# Tuning a nanobody against a bacterial ferritin

The target was a ferritin, an iron-storage protein, from Gammaproteobacteria. The site was a patch of helical surface and an adjoining loop, with hydrophobic side chains lying among charged ones.

Target sequence: MIQKEMIAHLNKQLNLELFSSNLYLQMSVWCNNNKLLEGCKFFKQQSNEEMNHMYRLFDYLNDSDSTPRIGAIDAPPEHFPSFKDIIQFSYDHEKMISKRIHKISHYATEIQDYRTFHFLKWYVSEQYEEERMFKSILDRIELINSDMHGLYFIDQSLKEIRKV

Starting nanobody (VHH): QVQLQESGGGLVQAGGSLRLSCAASGNTDGIMAMGWYRQAPGKEREFVAGILITLPEYADSVKGRFTISRDNAKNTVYLQMNSLKPEDTAVYYCAAKDFRGSVKYWGQGTQVTVSS

Folding the sequences together gives this model.
Amino acid sequence: MIQKEMIAHLNKQLNLELFSSNLYLQMSVWCNNNKLLEGCKFFKQQSNEEMNHMYRLFDYLNDSDSTPRIGAIDAPPEHFPSFKDIIQFSYDHEKMISKRIHKISHYATEIQDYRTFHFLKWYVSEQYEEERMFKSILDRIELINSDMHGLYFIDQSLKEIRKV
Amino acid sequence: QVQLQESGGGLVQAGGSLRLSCAASGNTDGIMAMGWYRQAPGKEREFVAGILITLPEYADSVKGRFTISRDNAKNTVYLQMNSLKPEDTAVYYCAAKDFRGSVKYWGQGTQVTVSS
């Protein structure tokens, strides 16, 4: 039996994961419009992964006799100045999500909700991988400089990251 | 509960510059966007500039003259206001929200007065 305040935290997180799915789907559109074909595929895949993160919370709430609630969610931004700005935004977005997951995990220990604490460990590990992935892409962008050849090289390199 | 504290307002000559600051404190983990609204006498409060994560957005009336930035370590946003006009005279309010529609938190406001 999950406490009311924890249910509220988990529902807010569920809707944030859904926002993240929409965000990455919109970034996929941006990549396509800018002829970054592998970026388009990469962000579409990322959108699907965030949807699965949302469903994992959805299923946990249902399985705990709690009610998942789908709320109002802002449209994601459509316009970015560059591919570097998309990656920087994604990295900082994932860092914000990580901070939220850590705080919900801490709250779970404070109220002795060890089932929720255990459940959230998957998200803690997942967020480490998400942050590392976007940081590595950002680091590659910084190394290569953003002319047209460098941008094409970065786009092609996304094939390897997607397979991991 | 989030508290927003503005600073940096004042009186400046037309064509001058001013820098506003807004520090957020309290439980800030859910804040995705911070920004500025303004209200001139007899007018409704209007959007000026905002920053969502790293992405800035500006009202058309200030685009090219104002720059918003964010210091994530300090939970602080800044509004650099250049080429100020008398029409920019207003009370400037800091605003913050999460990923859901409406502004959740407002500052108390800081007066900006641009003399001709």

Numbering is sequential along each chain and follows no antibody scheme. The target's helices supplied K12, N15, L16, F19 and several residues from Q88 to K103, while the loop contribution ran from A72 to P81. All structures and binding effects here were computed with a model, not measured. Each variant was built on the current lead, meaning the best design up to that point, and compared with it. Every substitution was in the binder.

## D29Y, F99L and G101V

Binder D29, in CDR1, formed a salt bridge with target K103. In CDR3, F99 lay against target N15, L16, F19 and I73 and shared a backbone hydrogen bond with target D74. The backbone of binder G101 also bonded to D74.

The three substitutions were predicted to diminish binding severely, so the starting design stayed. The variant could not be placed reliably, leaving no new contacts to inspect. Losing the charge at 29, the aromatic ring at 99 or glycine's flexibility at 101 could each have contributed.

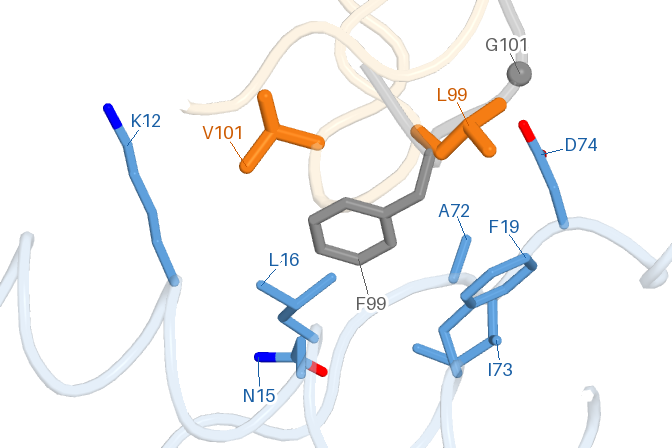
Binder F99L and G101V near target L16, F19 and D74, with old side chains in gray, new ones in orange and target residues in blue. Dashes in these pictures mark polar contacts in a single prediction; a bond that most other predictions lack is treated as absent in the text.

## L55V, F99H and R100H

Binder L55, in CDR2, rested on target P77, F80 and F89. F99 covered the patch around target L16 and F19, and binder R100 sat close to target K12, another positive charge.

The modelled interface deteriorated sharply, and the variant was dropped without a dependable bound structure. Valine has less reach than leucine and histidine is more polar than phenylalanine, so both hydrophobic contacts may have suffered, outweighing any relief from removing the arginine.

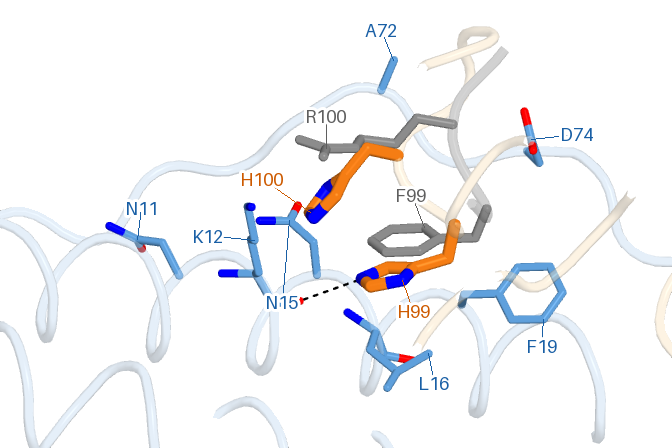
Binder F99H and R100H beside target K12, N15, L16 and F19.

## G30T, L52H and T54S

Binder G30, in CDR1, only grazed target R100. In CDR2, L52 contacted target P77 and F89, and T54 leaned on target D92.

This combination was predicted to boost binding and became the current lead. T30 hydrogen-bonded to target K12 and packed against both K12 and target R100, while binder D29 gained a salt bridge to that arginine. H52 kept the F89 contact, and S54 brushed target Q88, F89 and D92. Binder L55 traded target P77 for P81, and G101 lost its bond to D74. The added CDR1 contacts were a plausible source of the gain, though no substitution was tested alone.

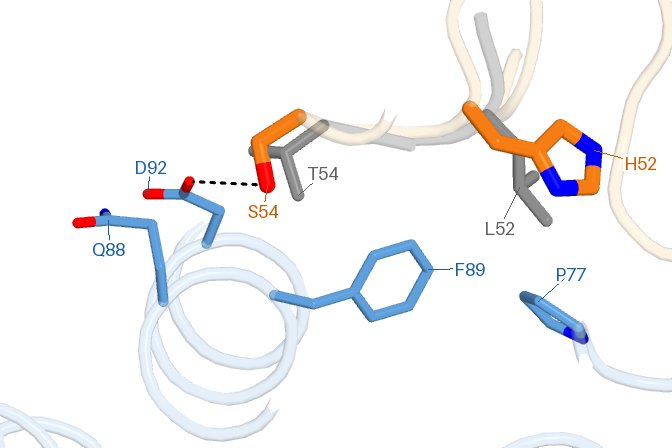
Binder L52H and T54S with target P77, Q88, F89 and D92.

## E57K, R100T and K104E

Neither binder E57 in CDR2 nor K104 in CDR3 had a lasting contact with the target. Binder R100 was still near the positive charge of target K12.

The modelled interface improved, and all three substitutions were carried forward. T100 lightly touched target A72, I73 and D74, and binder L55 regained target P77. K57 and E104 found no stable partners. Relief of the repulsion with K12 was a likely explanation, although the two charge reversals could have acted indirectly.

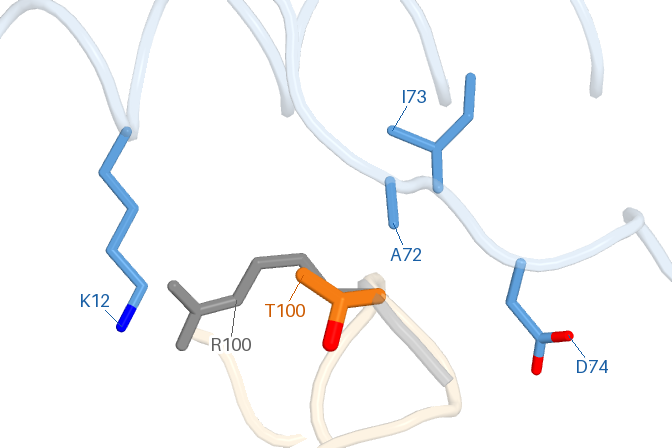
Binder R100T among target K12, A72, I73 and D74.

## I31L, H52K and F99V

Binder I31, in CDR1, just reached target M96. In the current lead, H52 lay against target P77 and F89, and F99 touched target K12 as well as its original partners.

Predicted binding diminished greatly, and the lead was unchanged. No trustworthy placement emerged. Valine was probably too short to cover the surface under F99, and lysine would have brought a full charge to a hydrophobic spot.

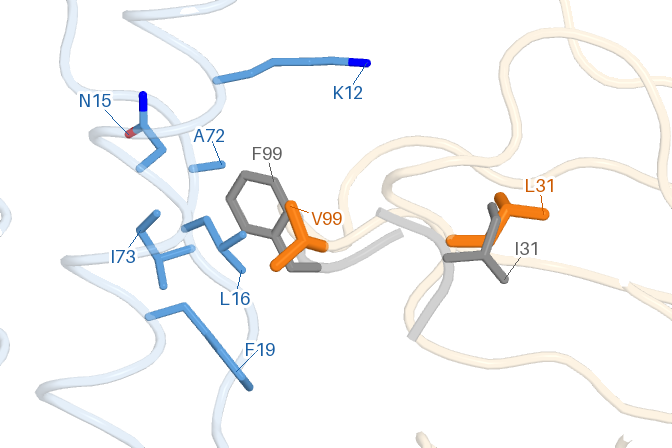
Binder F99V and I31L, shown with target K12, L16, F19 and I73.

## T30S, F99G and T100F

Binder T30 packed against target K12 and R100. F99 occupied the L16 and F19 patch and bonded to the backbone of target D74, while T100 skimmed the target loop.

The modelled interface deteriorated badly, and the variant was set aside. G99 made only a faint contact with target R100, but F100 took over much of the vacated site, touching target N15, L16, F19, I73 and D74. The backbone bond to D74 was gone. S30 bonded to target R100 through its backbone but left K12, binder D29 lost its bridge to that arginine, and binder M32 lost target F19. Moving the ring one position along apparently refilled the patch at the expense of the surrounding contacts.

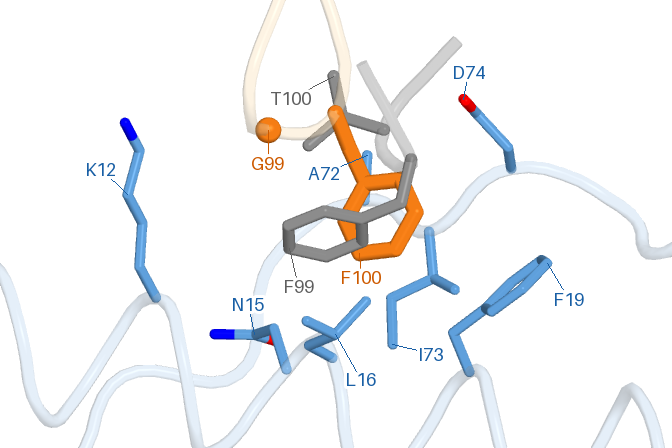
Binder T100F and F99G against target N15, L16, F19, I73 and D74.

## T30G, S54T and T100Y

Two of these substitutions restored starting residues. Binder T30 had contacted target K12 and R100, S54 lightly met target Q88, F89 and D92, and T100 grazed target A72 to D74.

The set was predicted to diminish binding heavily and was not kept. With no credible complex to examine, the cause was uncertain. Glycine would have surrendered the packing of T30, and tyrosine may have been too bulky beside F99.

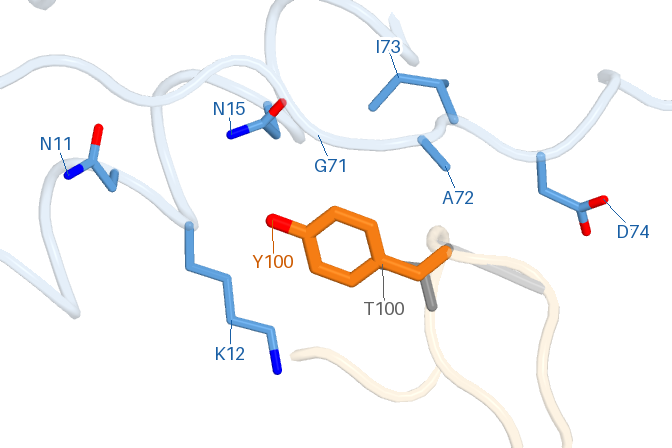
Binder T100Y near target K12, N15, A72 and D74.

## A33V, S102V and V103E

Binder A33 sat in CDR1, and S102 and V103 in CDR3. None touched the target consistently.

The modelled interface improved, making this variant the current lead. The only new contact was a slight one between V102 and target A72, so the contacts did not really explain the gain. An effect on loop shape or overall charge was possible.

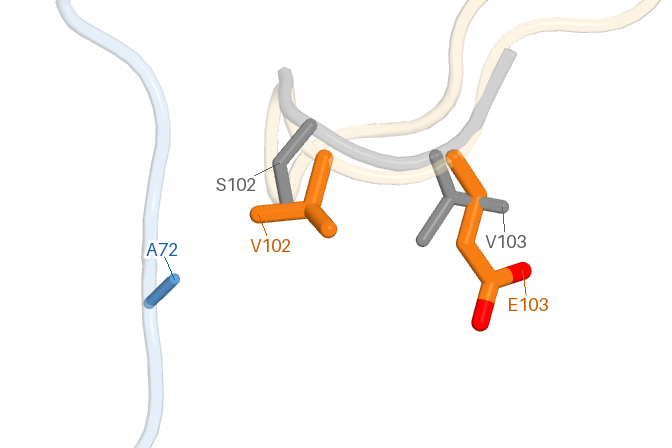
Binder S102V and V103E, with target A72.

## D29Y, I31V and L55Y

Binder D29 formed salt bridges with target R100 and K103, and I31 was at the edge of target M96. L55 nestled against target P77, F80, P81 and F89.

These substitutions were predicted to diminish binding drastically, and the lead stood. The model found no convincing pose. Tyrosine at 29 could not have kept the salt bridges, and at 55 it may have crowded a space that suited leucine.

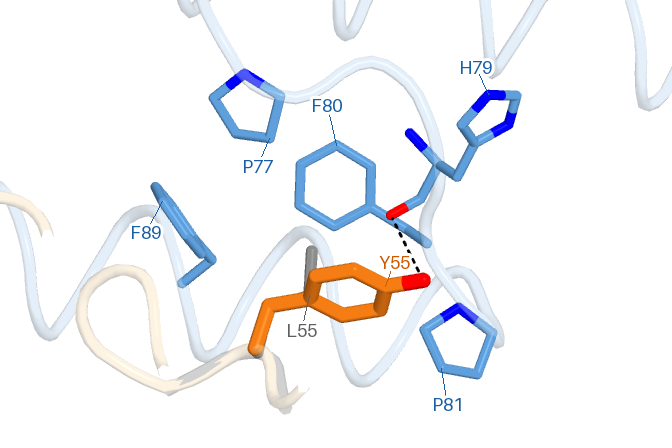
Binder L55Y beside target P77, F80, P81 and F89.

## T30R, S54A and F99L

Binder T30 rested against target K12 and R100, and S54 made marginal contacts around target D92. F99 spanned target K12, N15, L16, F19 and I73.

The modelled interface deteriorated steeply, and the variant was discarded with its position unresolved. Arginine at 30 would probably have been repelled by its two basic neighbors on the target. Leucine at 99 kept the hydrophobicity but lacked the ring's broad, flat face.

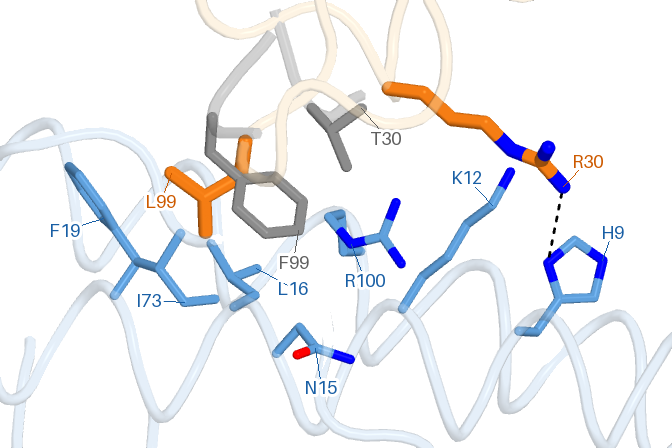
Binder F99L and T30R with target K12, L16, F19 and R100.

## L55F, F99Y and T100A

Binder L55 sat against the target's prolines and phenylalanines around F80. F99 lay on the patch around target L16, and T100 packed against target A72 in this lead.

Predicted binding fell far below that of the current lead, which was retained. No reliable new contacts could be assigned. The substitutions at 55 and 99 were chemically conservative, but both added bulk where the fit may already have been close.

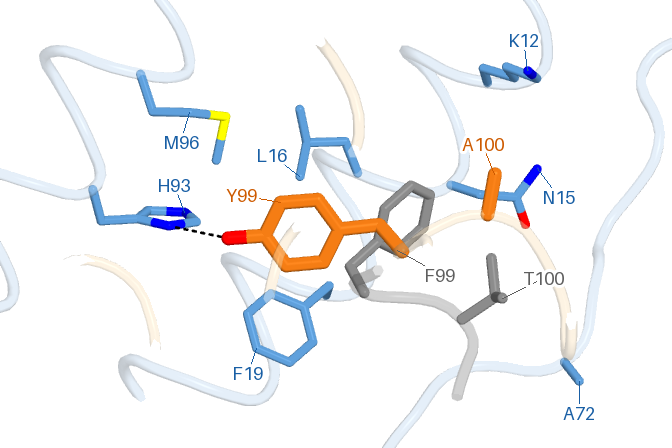
Binder F99Y and T100A near target L16, F19, A72 and M96.

## S54T, F99Y and T100V

Binder S54 brushed target Q88, F89 and D92. F99 held its usual patch, including target K12, N15 and I73, and T100 touched target A72.

The modelled interface deteriorated greatly, so nothing was carried forward. Y99 kept target L16, F19 and the D74 backbone bond, but left K12, N15 and I73 and reached M96. V100 moved onto target K12, N15 and L16, and binder G101 gained a backbone bond with A72. T54 packed against target D92, while binder I53 lost that contact. The extra hydroxyl may have shifted CDR3 into a less favorable arrangement, though V100 could also have done so.

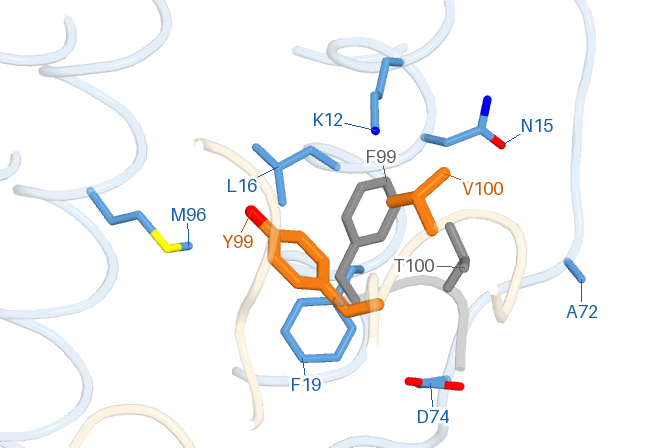
Binder F99Y and T100V among target K12, L16, F19, D74 and M96.

## T30W, F99I and V102M

Binder T30 contacted target K12 and R100, F99 bridged the target's helix and loop, and V102 just reached target A72.

The variant was predicted to diminish binding by a wide margin and was rejected. W30 and M102 kept their predecessors' partners, and binder H52 gained target F19. I99, however, retained only target L16 and lost the backbone bond to D74. That made position 99 the likeliest cause, without clearing the bulky tryptophan.

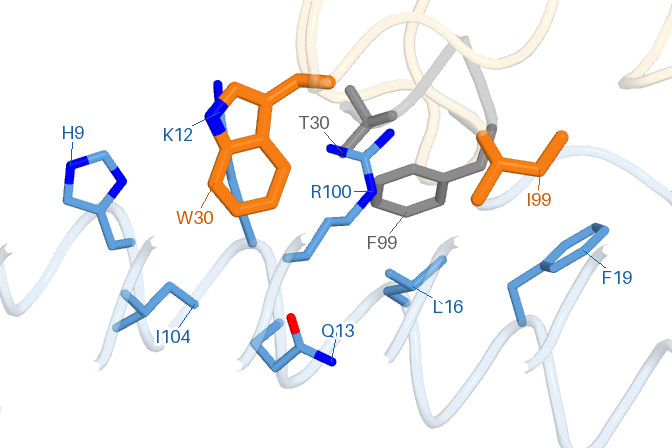
Binder F99I and T30W beside target K12, L16, F19 and R100.

## T28I, T30V and T100R

Binder T28, in CDR1, had no persistent target contact. T30 lay against target K12 and R100, and T100 against target A72.

The modelled interface deteriorated, though less than for the other rejected variants, and the lead was kept. I28 stayed out of steady contact, and V30 held K12 but lost target R100. The restored binder R100 packed against A72 but again approached K12. This fitted the idea of charge repulsion there, although the reduced packing at 30 could also have mattered.

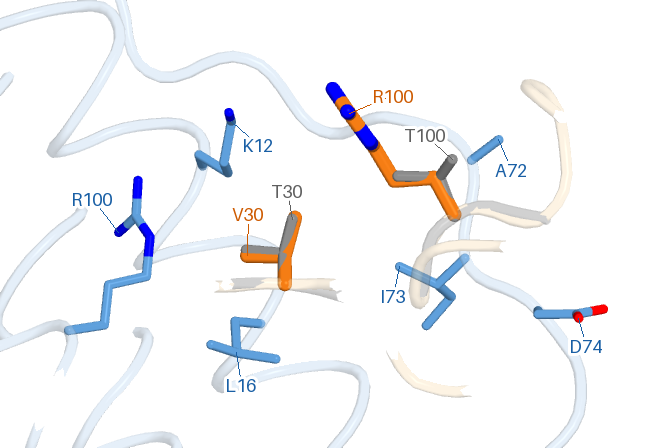
Binder T100R and T30V with target K12, A72, D74 and R100.

## D29T, T30K and I31R

In CDR1, binder D29 paired with target R100 and K103, T30 touched target K12 and R100, and I31 grazed target M96.

Together these were predicted to diminish binding severely, and the lead stayed in place. The variant had no well-defined bound position. Removing an acid and adding two bases opposite a basic surface probably turned attraction into repulsion.

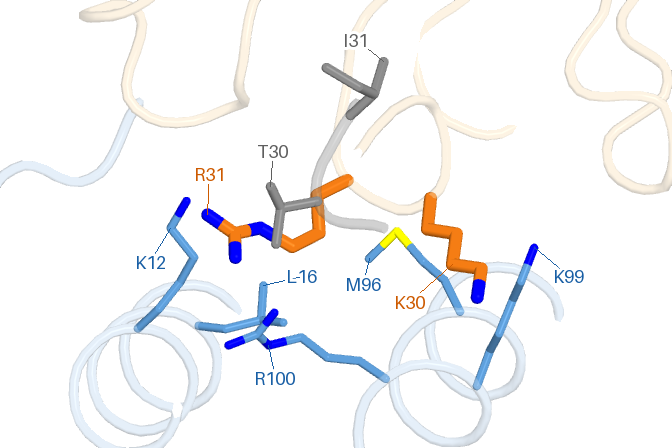
Binder I31R and T30K, laid onto the earlier design's pose, near target K12, M96, K99 and R100.

## The resulting design and what the target favored

The best design was the lead established by A33V, S102V and V103E, which also carried G30T, L52H, T54S, E57K, R100T and K104E. Its interface was modelled with confidence, and its predicted binding was far better than at the start.

Final sequence: QVQLQESGGGLVQAGGSLRLSCAASGNTDTIMVMGWYRQAPGKEREFVAGIHISLPKYADSVKGRFTISRDNAKNTVYLQMNSLKPEDTAVYYCAAKDFTGVEEYWGQGTQVTVSS

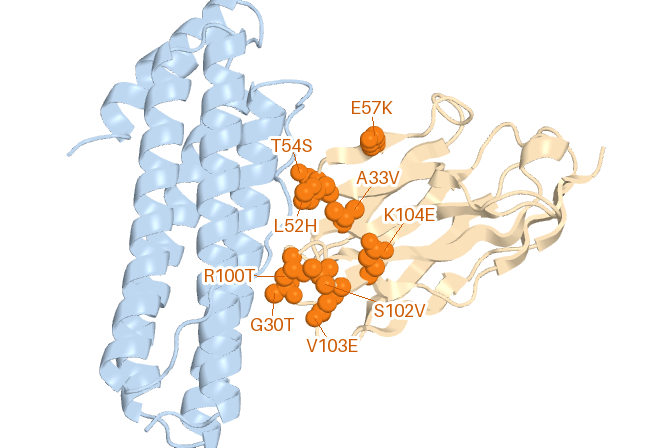
The whole final complex, with the target in pale blue, the binder in pale orange and side chains that differ from the start as orange spheres.

The predictions favored phenylalanine at binder position 99, covering target K12, N15, L16, F19 and I73 with its backbone bonded to D74. Every variant that replaced it fared far worse, although each also carried other substitutions. Nearby, the best design kept a salt bridge from binder K97 to target D74 and placed a small, neutral threonine at 100 against A72.

In CDR1, the favored arrangement was an acid at 29 facing target R100 and K103, threonine at 30 against target K12 and R100, and M32 on target F19 and M96. In CDR2, H52, I53 and L55 gathered around target F89, with the leucine also fitting against P77, F80 and P81. Binder M32, I53 and K97 were never varied, so the case for them rested on contacts alone.

The predictions argued against adding positive charge at binder positions 30, 31 or 100, removing the acid at 29, resizing L55, and moving or replacing the ring at 99, even with tyrosine. Because substitutions always came in groups, these preferences were inferences from recurring patterns.